The target is 50S ribosomal protein L24 from Sulfolobales.

Target sequence: MDKVKVVARLSNDLIKEYNIKRITVRKDDTVRVIRGDNFGFEGKVTQVYHDTGRIAIEGLTRKKSDGTPIYIRVHASKVEITKLNTNDPRRREIINRISSSKKGGSKER

Starting nanobody, numbered sequentially like the target: QVKLEESGGGSVQTGGSLRLTCAASGRTSSIYAMGWFRQAPGKEREFVSGIFWSKGITGYADSVKGRFTISRDNAKNTVDLQMNSLKPEDTAIYYCAALTKRFKSGRPESWDYWGQGTQVTVSS

Folding the sequences together gives this model.
């Protein structure tokens, strides 16, 4: 089973702030579901599933037939990021690099 | 402080159409999203469709996508659900709901305000 990048679009406000349209999702990012059965749900990412491109969101669960709660795994294409987790300095460097690349991209070409 | 009133329910044959309207009154400036949920006999209430109020972004349950269309009129504080190509499986009580807090869950028990519901019955 191959690992995939789990990428989601940023909210319009974040796009304006960071000049980044899409980024790899991290644990503790805040996301909002904008498509599918779970529309309107907003919360922190608790797990990223690199094998399927899906994420788990805090509080978004369903019950199995035996009553055990499990996370509903939502594909990253159905969410947008509304708050970036920037506590990790490495994440901040990645964000700055992507933002600078877009700003410096091919003005000359 | 927000009151929701549904209208437009009724009975229709398979393949038919109905249009539901939800009117919001009271402190409507606090509305972040409005939506429709439904509950069939013996089943849990489920999300049908929603719309973010200021941005107009819409969402649909997979079971209704392509058949139902949600729209809003901010001036009238109404939300409509156009339901086309209706199936017996769409038979349920349809509830209008409003969400007034930004980080609220989209699950039925998490939305702030609810209407009383309107019955939709789709016969074979």
């Amino acid at each position: 089973m191959d690992k995939v990048k789990v990428v989601a679009r940023l909210s319009n406000d974040l796009i304006k702030e960071y000049n980044i349209k899409r980024i790899t999702v991290r644990k503790d990012d805040t996301v909002r579901v904008i498509r599918g059965d779970n529309f309107g749900f907003e919360g922190k990412v608790t797990q990223v599933y690199h094998d399927t491109g899906r994420i788990a969101i805090e509080g978004l669960t369903r019950k199995k037939s035996d009553g055990t709660p499990i996370y509903i795994r939502v594909h990253a294409s159905k969410v947008e990021i509304t708050k970036l987790n920037t506590n990790d300095p490495r994440r901040r460097e990645i964000i700055n690099r992507i933002s600078s690349s877009k700003k410096g991209g091919s003005k000359e070409r | 402080q927000v009151k929701l009133e549904e209208s437009g329910g009724g009975s229709v044959q398979t393949g038919g159409s109905l249009r539901l309207t939800c009117a919001a009154s009271g402190r409507t400036s606090s509305i972040y999203a409005m939506g429709w949920f439904r509950q069939a006999p013996g089943k849990e209430r489920e999300f049908v469709s929603g719309i973010f109020w200021s941005k107009g972004i819409t969402g649909y349950a997979d079971s209704v996508k392509g058949r139902f269309t949600i729209s809003r009129d901010n001036a009238k504080n109404t939300v409509d659900l156009q339901m086309n190509s209706l199936k017996p499986e769409d038979t349920a009580i349809y509830y209008c709901a409003a969400l007034t807090k930004r980080f609220k869950s989209g699950r039925p028990e998490s939305w702030d305000y609810w209407g009383q519901g309107t019955q939709v019955t789709v016969s074979s």

All structures and binding effects here are computed rather than measured, so they may be mistaken.

Let's talk about S105->D with R107->Q, in the binder's CDR3. Both original residues rest against target F41, and R107 also hydrogen-bonds to the backbone of target T61. The pair is predicted to hurt binding, so the starting sequence remains the working design. No reliable pose emerges, perhaps because the shorter glutamine cannot reproduce arginine's contacts.

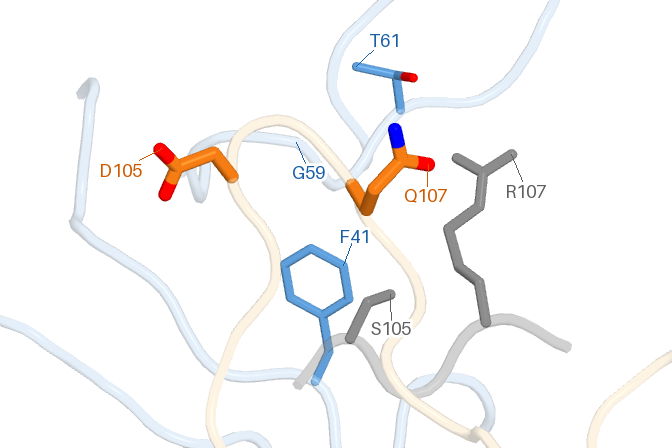
S105->D and R107->Q overlaid on the earlier pose near target F41, G59 and T61, with old side chains gray, new ones orange and target residues blue. Only one of the repeated predictions is pictured each time, with dashes for its possible hydrogen bonds; the text counts only contacts that most of the models share.

The next mutant combines G50->S in CDR2 with K104->A in CDR3. G50 grazes target F39, and K104 grazes target G40 and E42. Introduced into the binder, these mutations compromise predicted affinity. The binder's placement becomes uncertain, which such faint contacts do not explain.

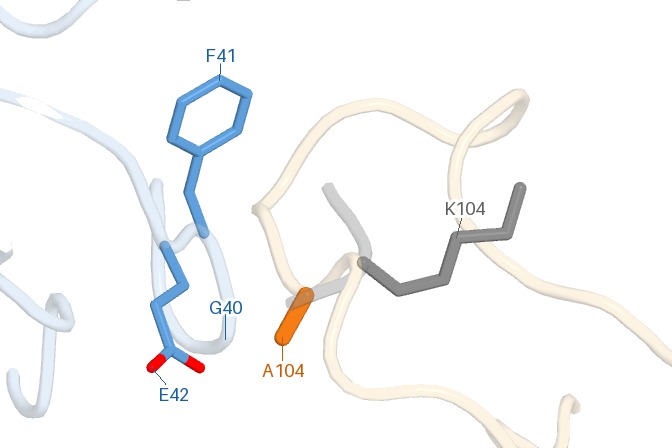
K104->A overlaid near target G40, F41 and E42.

R102->S and K104->V remove positive charges from CDR3, where R102 lies near the similarly charged target R32 and K104 skims target G40 and E42. Under these mutations, the modelled interface becomes weaker, with no dependable pose. Any relief from charge repulsion is apparently outweighed.

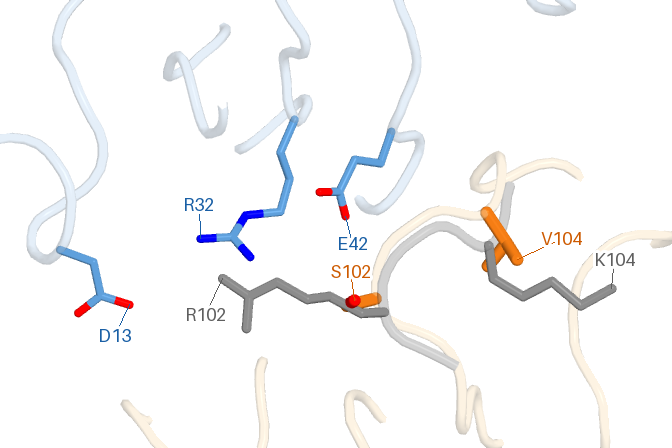
R102->S and K104->V overlaid near target D13, R32 and E42.

Let's consider Y32->R with K104->R. Binder Y32, in CDR1, hydrogen-bonds to target R32, while K104 only brushes the surface. Predicted binding suffers, and the pose is unresolved. An arginine facing another arginine could replace the hydrogen bond with repulsion.

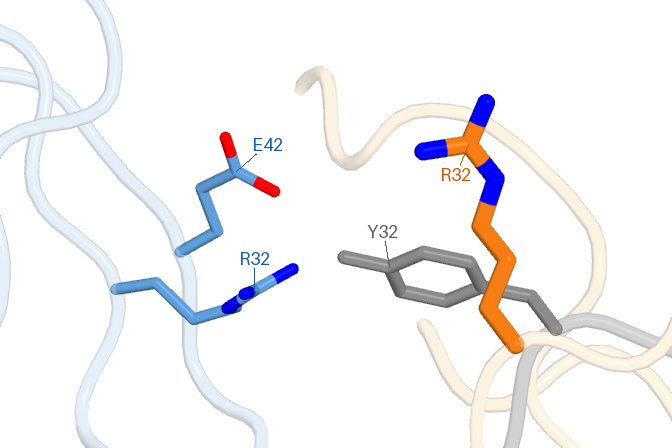
Binder Y32->R beside target R32 and E42.

I51->V trims a CDR2 residue at the edge of target F39, and F103->D replaces a CDR3 ring lying against target E42. Together they leave predicted affinity about the same and are not kept. D103 has no stable partner, and the binder shifts. Its Y32 trades target R32 for E42 and G40, its F47 moves from target D37 to G36, and its D62 loses a backbone hydrogen bond to target D37. Gains and losses may cancel.

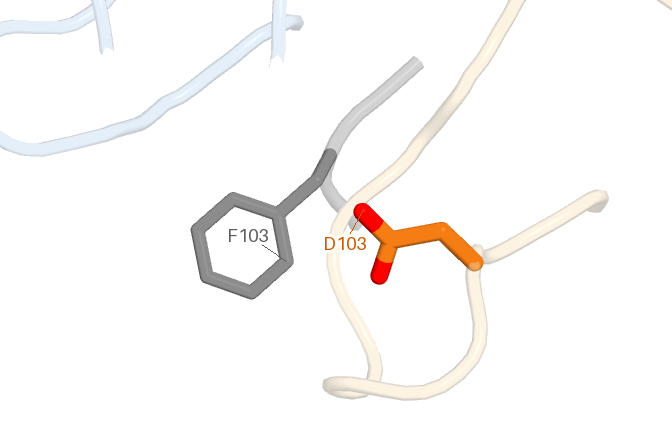
F103->D, with the old binder overlaid on the new pose.

R102->K keeps a positive charge near target R32, while G106->N adds a side chain where CDR3 skims target F39, G40 and F41. With this pair, the interface is expected to weaken. No convincing pose is found, possibly because the loop needs glycine's small size or flexibility.

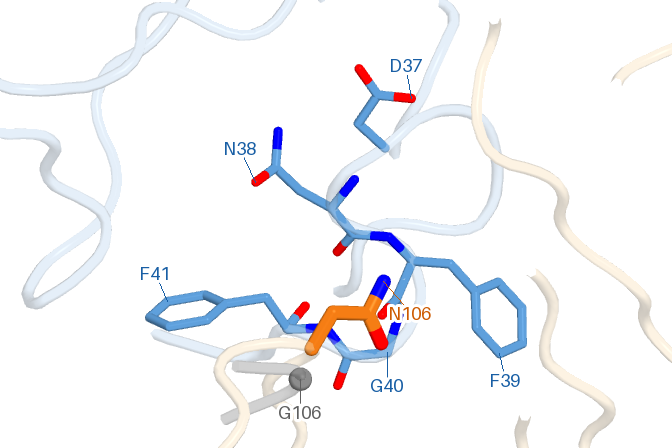
G106->N overlaid near target D37 through F41.

Let's turn to G50->Y and R102->Y, at positions near target F39 and R32 respectively. They hurt computed binding and leave the placement unclear. Both serine and tyrosine at binder position 50 accompany losses, suggesting limited room, although neither is tested alone.

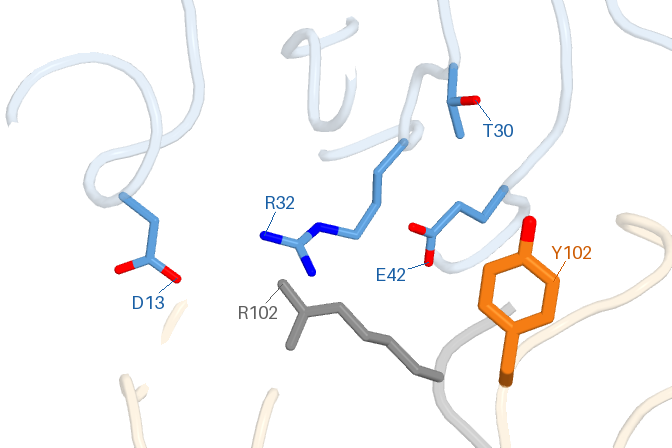
R102->Y overlaid near target D13, T30, R32 and E42.

G106->V and R107->K alter the glycine skimming target F39 through F41 and the arginine holding target F41 and T61. In the binder, they reduce predicted affinity, and no clear pose remains. Valine, like asparagine, may restrict the loop, and lysine lacks arginine's flat, hydrogen-bonding tip.

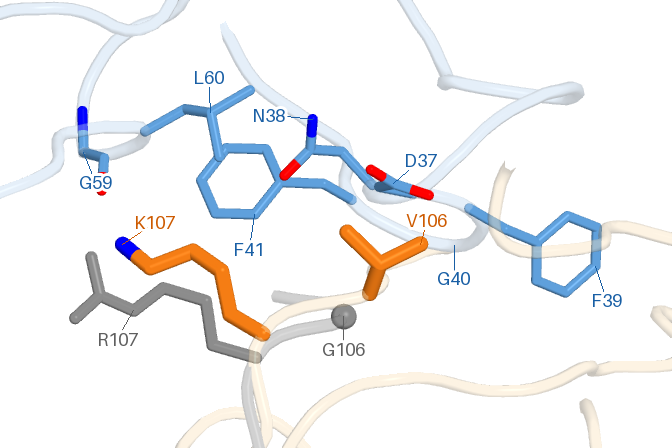
G106->V and R107->K overlaid near target D37 through F41, G59 and L60.

F52->Y adds a hydroxyl to the CDR2 ring nestled against target R32, I34, F39 and G40, while F103->K replaces the ring on target E42. Under these mutations, the predicted interface becomes stronger, and this mutant becomes the working design.

Y52 keeps most of the packing and hydrogen-bonds to the backbone of target V33 and G40. K103 lies along target G40 and F41, bonds to the backbone of target D37, and pairs its own backbone with that of G40. The pose shifts, giving binder D62 a salt bridge to target R35 and setting binder W111 against target F39. Binder Y32 loses its bond to target R32, and binder F47 and D62 release target D37. The new backbone bonds plausibly anchor the binder, but neither mutation can take sole credit.

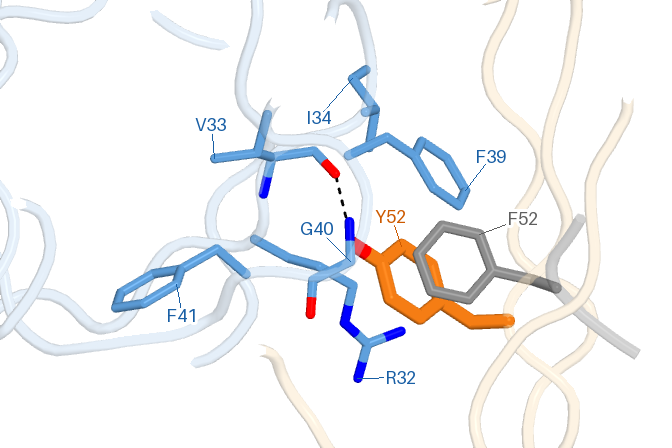
F52->Y among target R32, V33, I34, F39, G40 and F41.

Let's talk about I57->V with R102->S. I57, in CDR2, lightly touches target R32, I34 and E80, and R102 now grazes target G40 and E42. The pair helps predicted binding and joins the working design. V57 settles against target I34 and S102 stays peripheral, although binder K65 approaches the like-charged target R35. A snugger fit may explain the gain. R102->S earlier accompanied a loss, so its partner mutation or the surrounding design seems to matter.

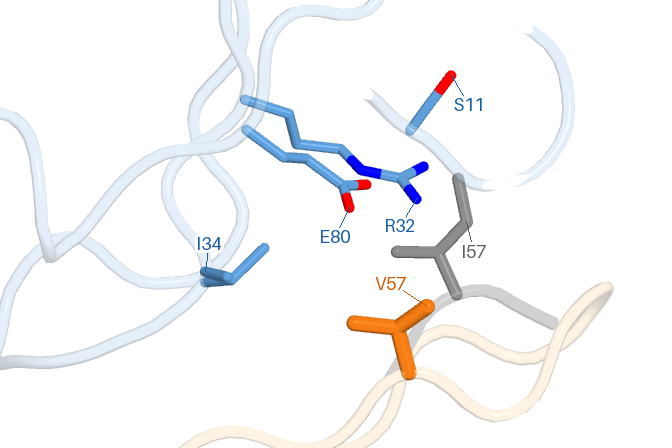
I57->V near target S11, R32, I34 and E80.

Y52->S replaces the tyrosine that contacts target R32, I34 and F39 and bonds to target V33 and G40. Alongside it, G59->F enlarges a CDR2 glycine bordering target I34 and F39. Introduced together, they severely compromise predicted affinity, leaving no trustworthy pose. Serine is probably too short to reach tyrosine's partners, and phenylalanine may crowd the site.

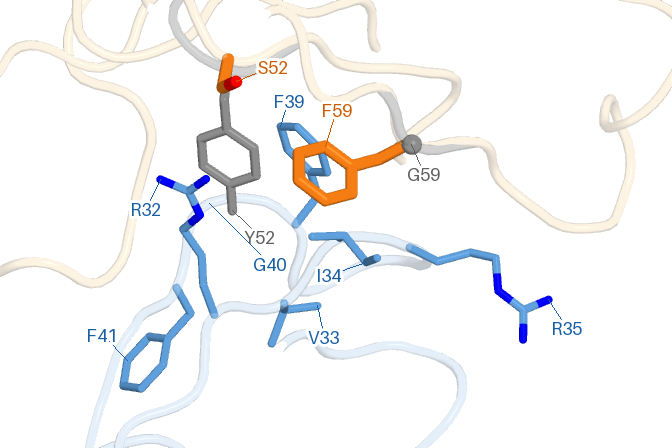
Y52->S and G59->F overlaid near target R32 through R35 and F39 through F41.

L99->T and K103->T change CDR3 residues that press on target G40, with K103 also meeting target F41. Under these mutations, the modelled interface becomes far weaker, and the binder cannot be placed reliably. Short, branched threonines may lose that packing and disturb the backbone bond to G40.

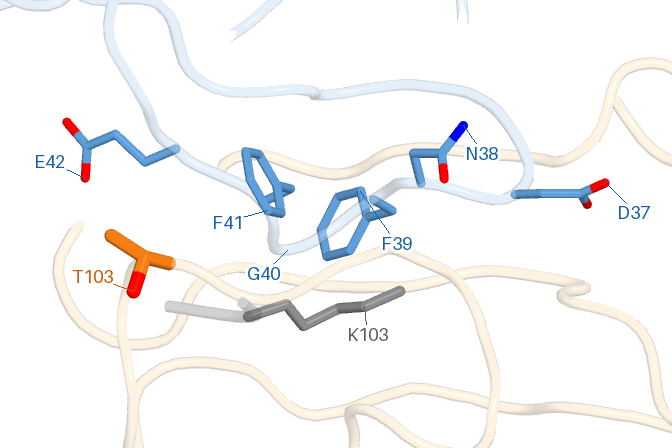
K103->T overlaid near target D37 through E42.

Let's look at Y32->N with I51->E. Binder Y32 now only brushes target R32, G40 and E42, and I51 grazes target F39. Predicted binding falls sharply, with no settled pose. These light contacts explain little, though a charge at the normally inward-facing position 51 could destabilize CDR2.

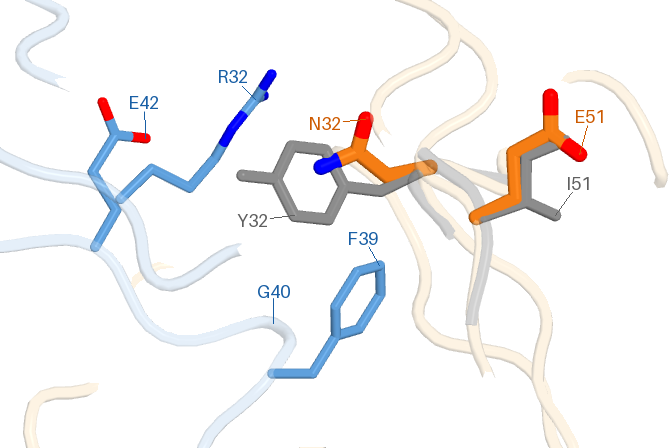
Y32->N and I51->E overlaid near target R32, F39, G40 and E42.

I51->L reshapes the side chain bordering target F39, and S110->D changes a CDR3 residue with no lasting target contact. Introduced into the binder, they improve predicted affinity, and both enter the working design. L51 still only grazes F39 and D110 has no regular partner, but binder P108 now rests on target D37. The benefit may come indirectly, through loop shape.

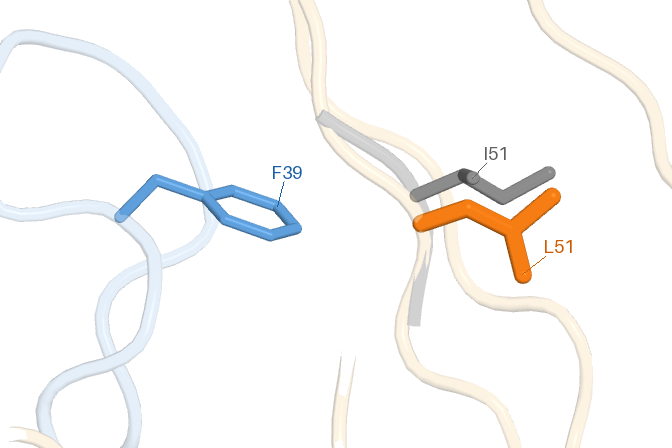
I51->L beside target F39.

T58->S and G59->D alter CDR2 neighbours that skim target I34 and F39. With them, the interface is predicted to become much weaker. Neither new residue holds a contact, and the binder shifts, separating its F47, D62 and W111 from target G36, R35 and F39 respectively. Aspartate may be poorly tolerated beside this hydrophobic patch.

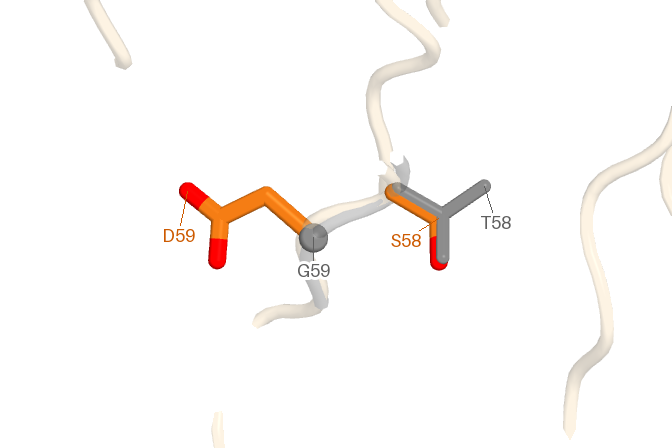
T58->S and G59->D, with the old binder overlaid on the new pose.

Let's take L51->W with K103->F. L51 just reaches target F39, while K103 lies on target G40 and F41 and shares a backbone bond with G40. The pair badly hurts predicted binding, and no firm pose results. Tryptophan may overfill its site, and restoring phenylalanine may undo CDR3's fit.

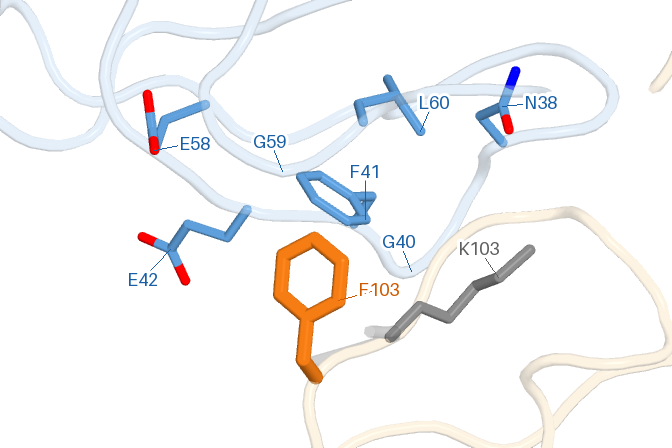
K103->F overlaid near target N38, G40, F41 and E42.

V57->Y and K104->W add large rings. V57 now lightly touches target R32, I34, F39 and E80, and K104 brushes target F41 and G59. Once introduced, they greatly reduce expected affinity and leave the pose in doubt. These edge positions may lack room for aromatic side chains.

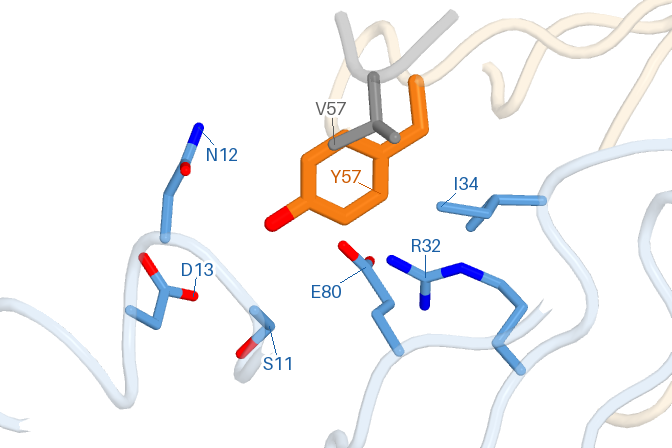
V57->Y near target D13, R32, I34 and E80.

L51->M and G59->L change residues that both graze target F39, with the glycine also bordering target I34. Under this pair, the computed interface becomes far weaker, without a credible pose. Leucine should suit a hydrophobic patch chemically, so its bulk may be the problem.

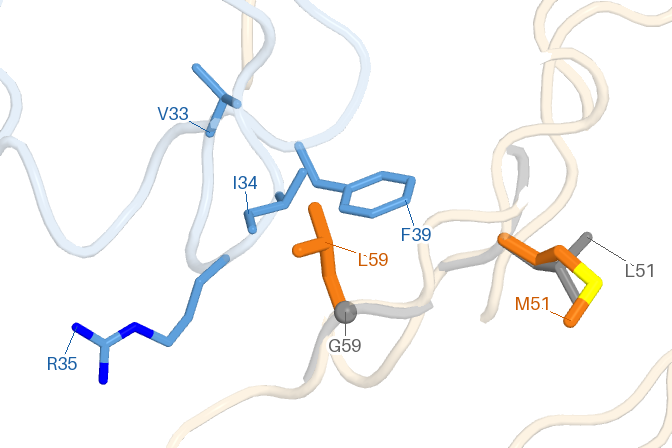
L51->M and G59->L overlaid near target V33, I34, R35 and F39.

Let's talk about G59->W with K103->H, replacing the glycine beside target I34 and F39 and the lysine along target G40 and F41. They are predicted to hurt binding severely, and the placement is again uncertain. Tryptophan may obstruct close approach, while histidine lacks lysine's long, flexible stem.

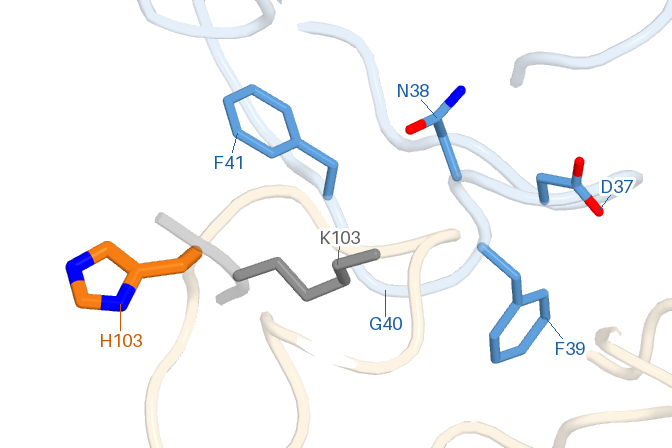
K103->H overlaid near target D37 through F41.

The best design carries I51->L, F52->Y, I57->V, R102->S, F103->K and S110->D. It is predicted to bind far better than the start, with moderate confidence in its modelled interface.

Final sequence: QVKLEESGGGSVQTGGSLRLTCAASGRTSSIYAMGWFRQAPGKEREFVSGLYWSKGVTGYADSVKGRFTISRDNAKNTVDLQMNSLKPEDTAIYYCAALTKSKKSGRPEDWDYWGQGTQVTVSS

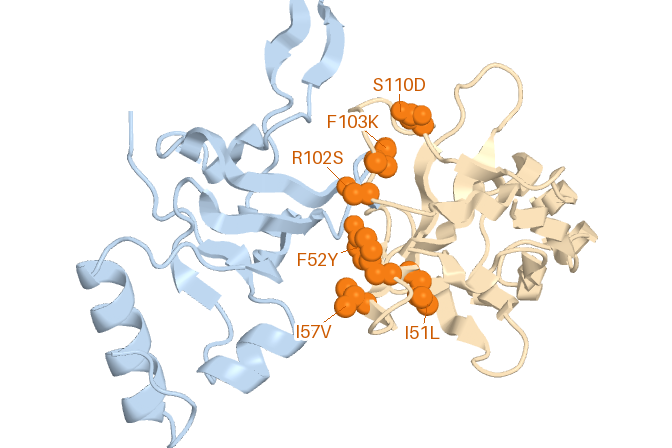
The final complex, with the target pale blue, the binder pale orange and mutated side chains as orange spheres.

The predictions favor a binder that covers target F39, G40 and F41 while hydrogen-bonding to exposed backbone. At the centre, they favor tyrosine at binder position 52, whose ring packs while it bonds to target V33 and G40, and lysine at 103, stretched along target G40 and F41. Binder F47, L99, P108 and W111 supply surrounding nonpolar packing. Binder Y32 and S102 hydrogen-bond to target E42, and binder G106 pairs with the backbone of target T61. Salt bridges join binder K55 to target D13 and binder D62 to target R35.

Around these contacts, the predictions favor modest aliphatic side chains at binder positions 51 and 57, and accept aspartate at 110. They argue against replacing binder glycines 50, 106 and especially 59, changing R107, putting charge or a large ring at 51, or adding rings at 57 and 104. Because every mutation is tested with a partner, these single-position preferences remain inferences.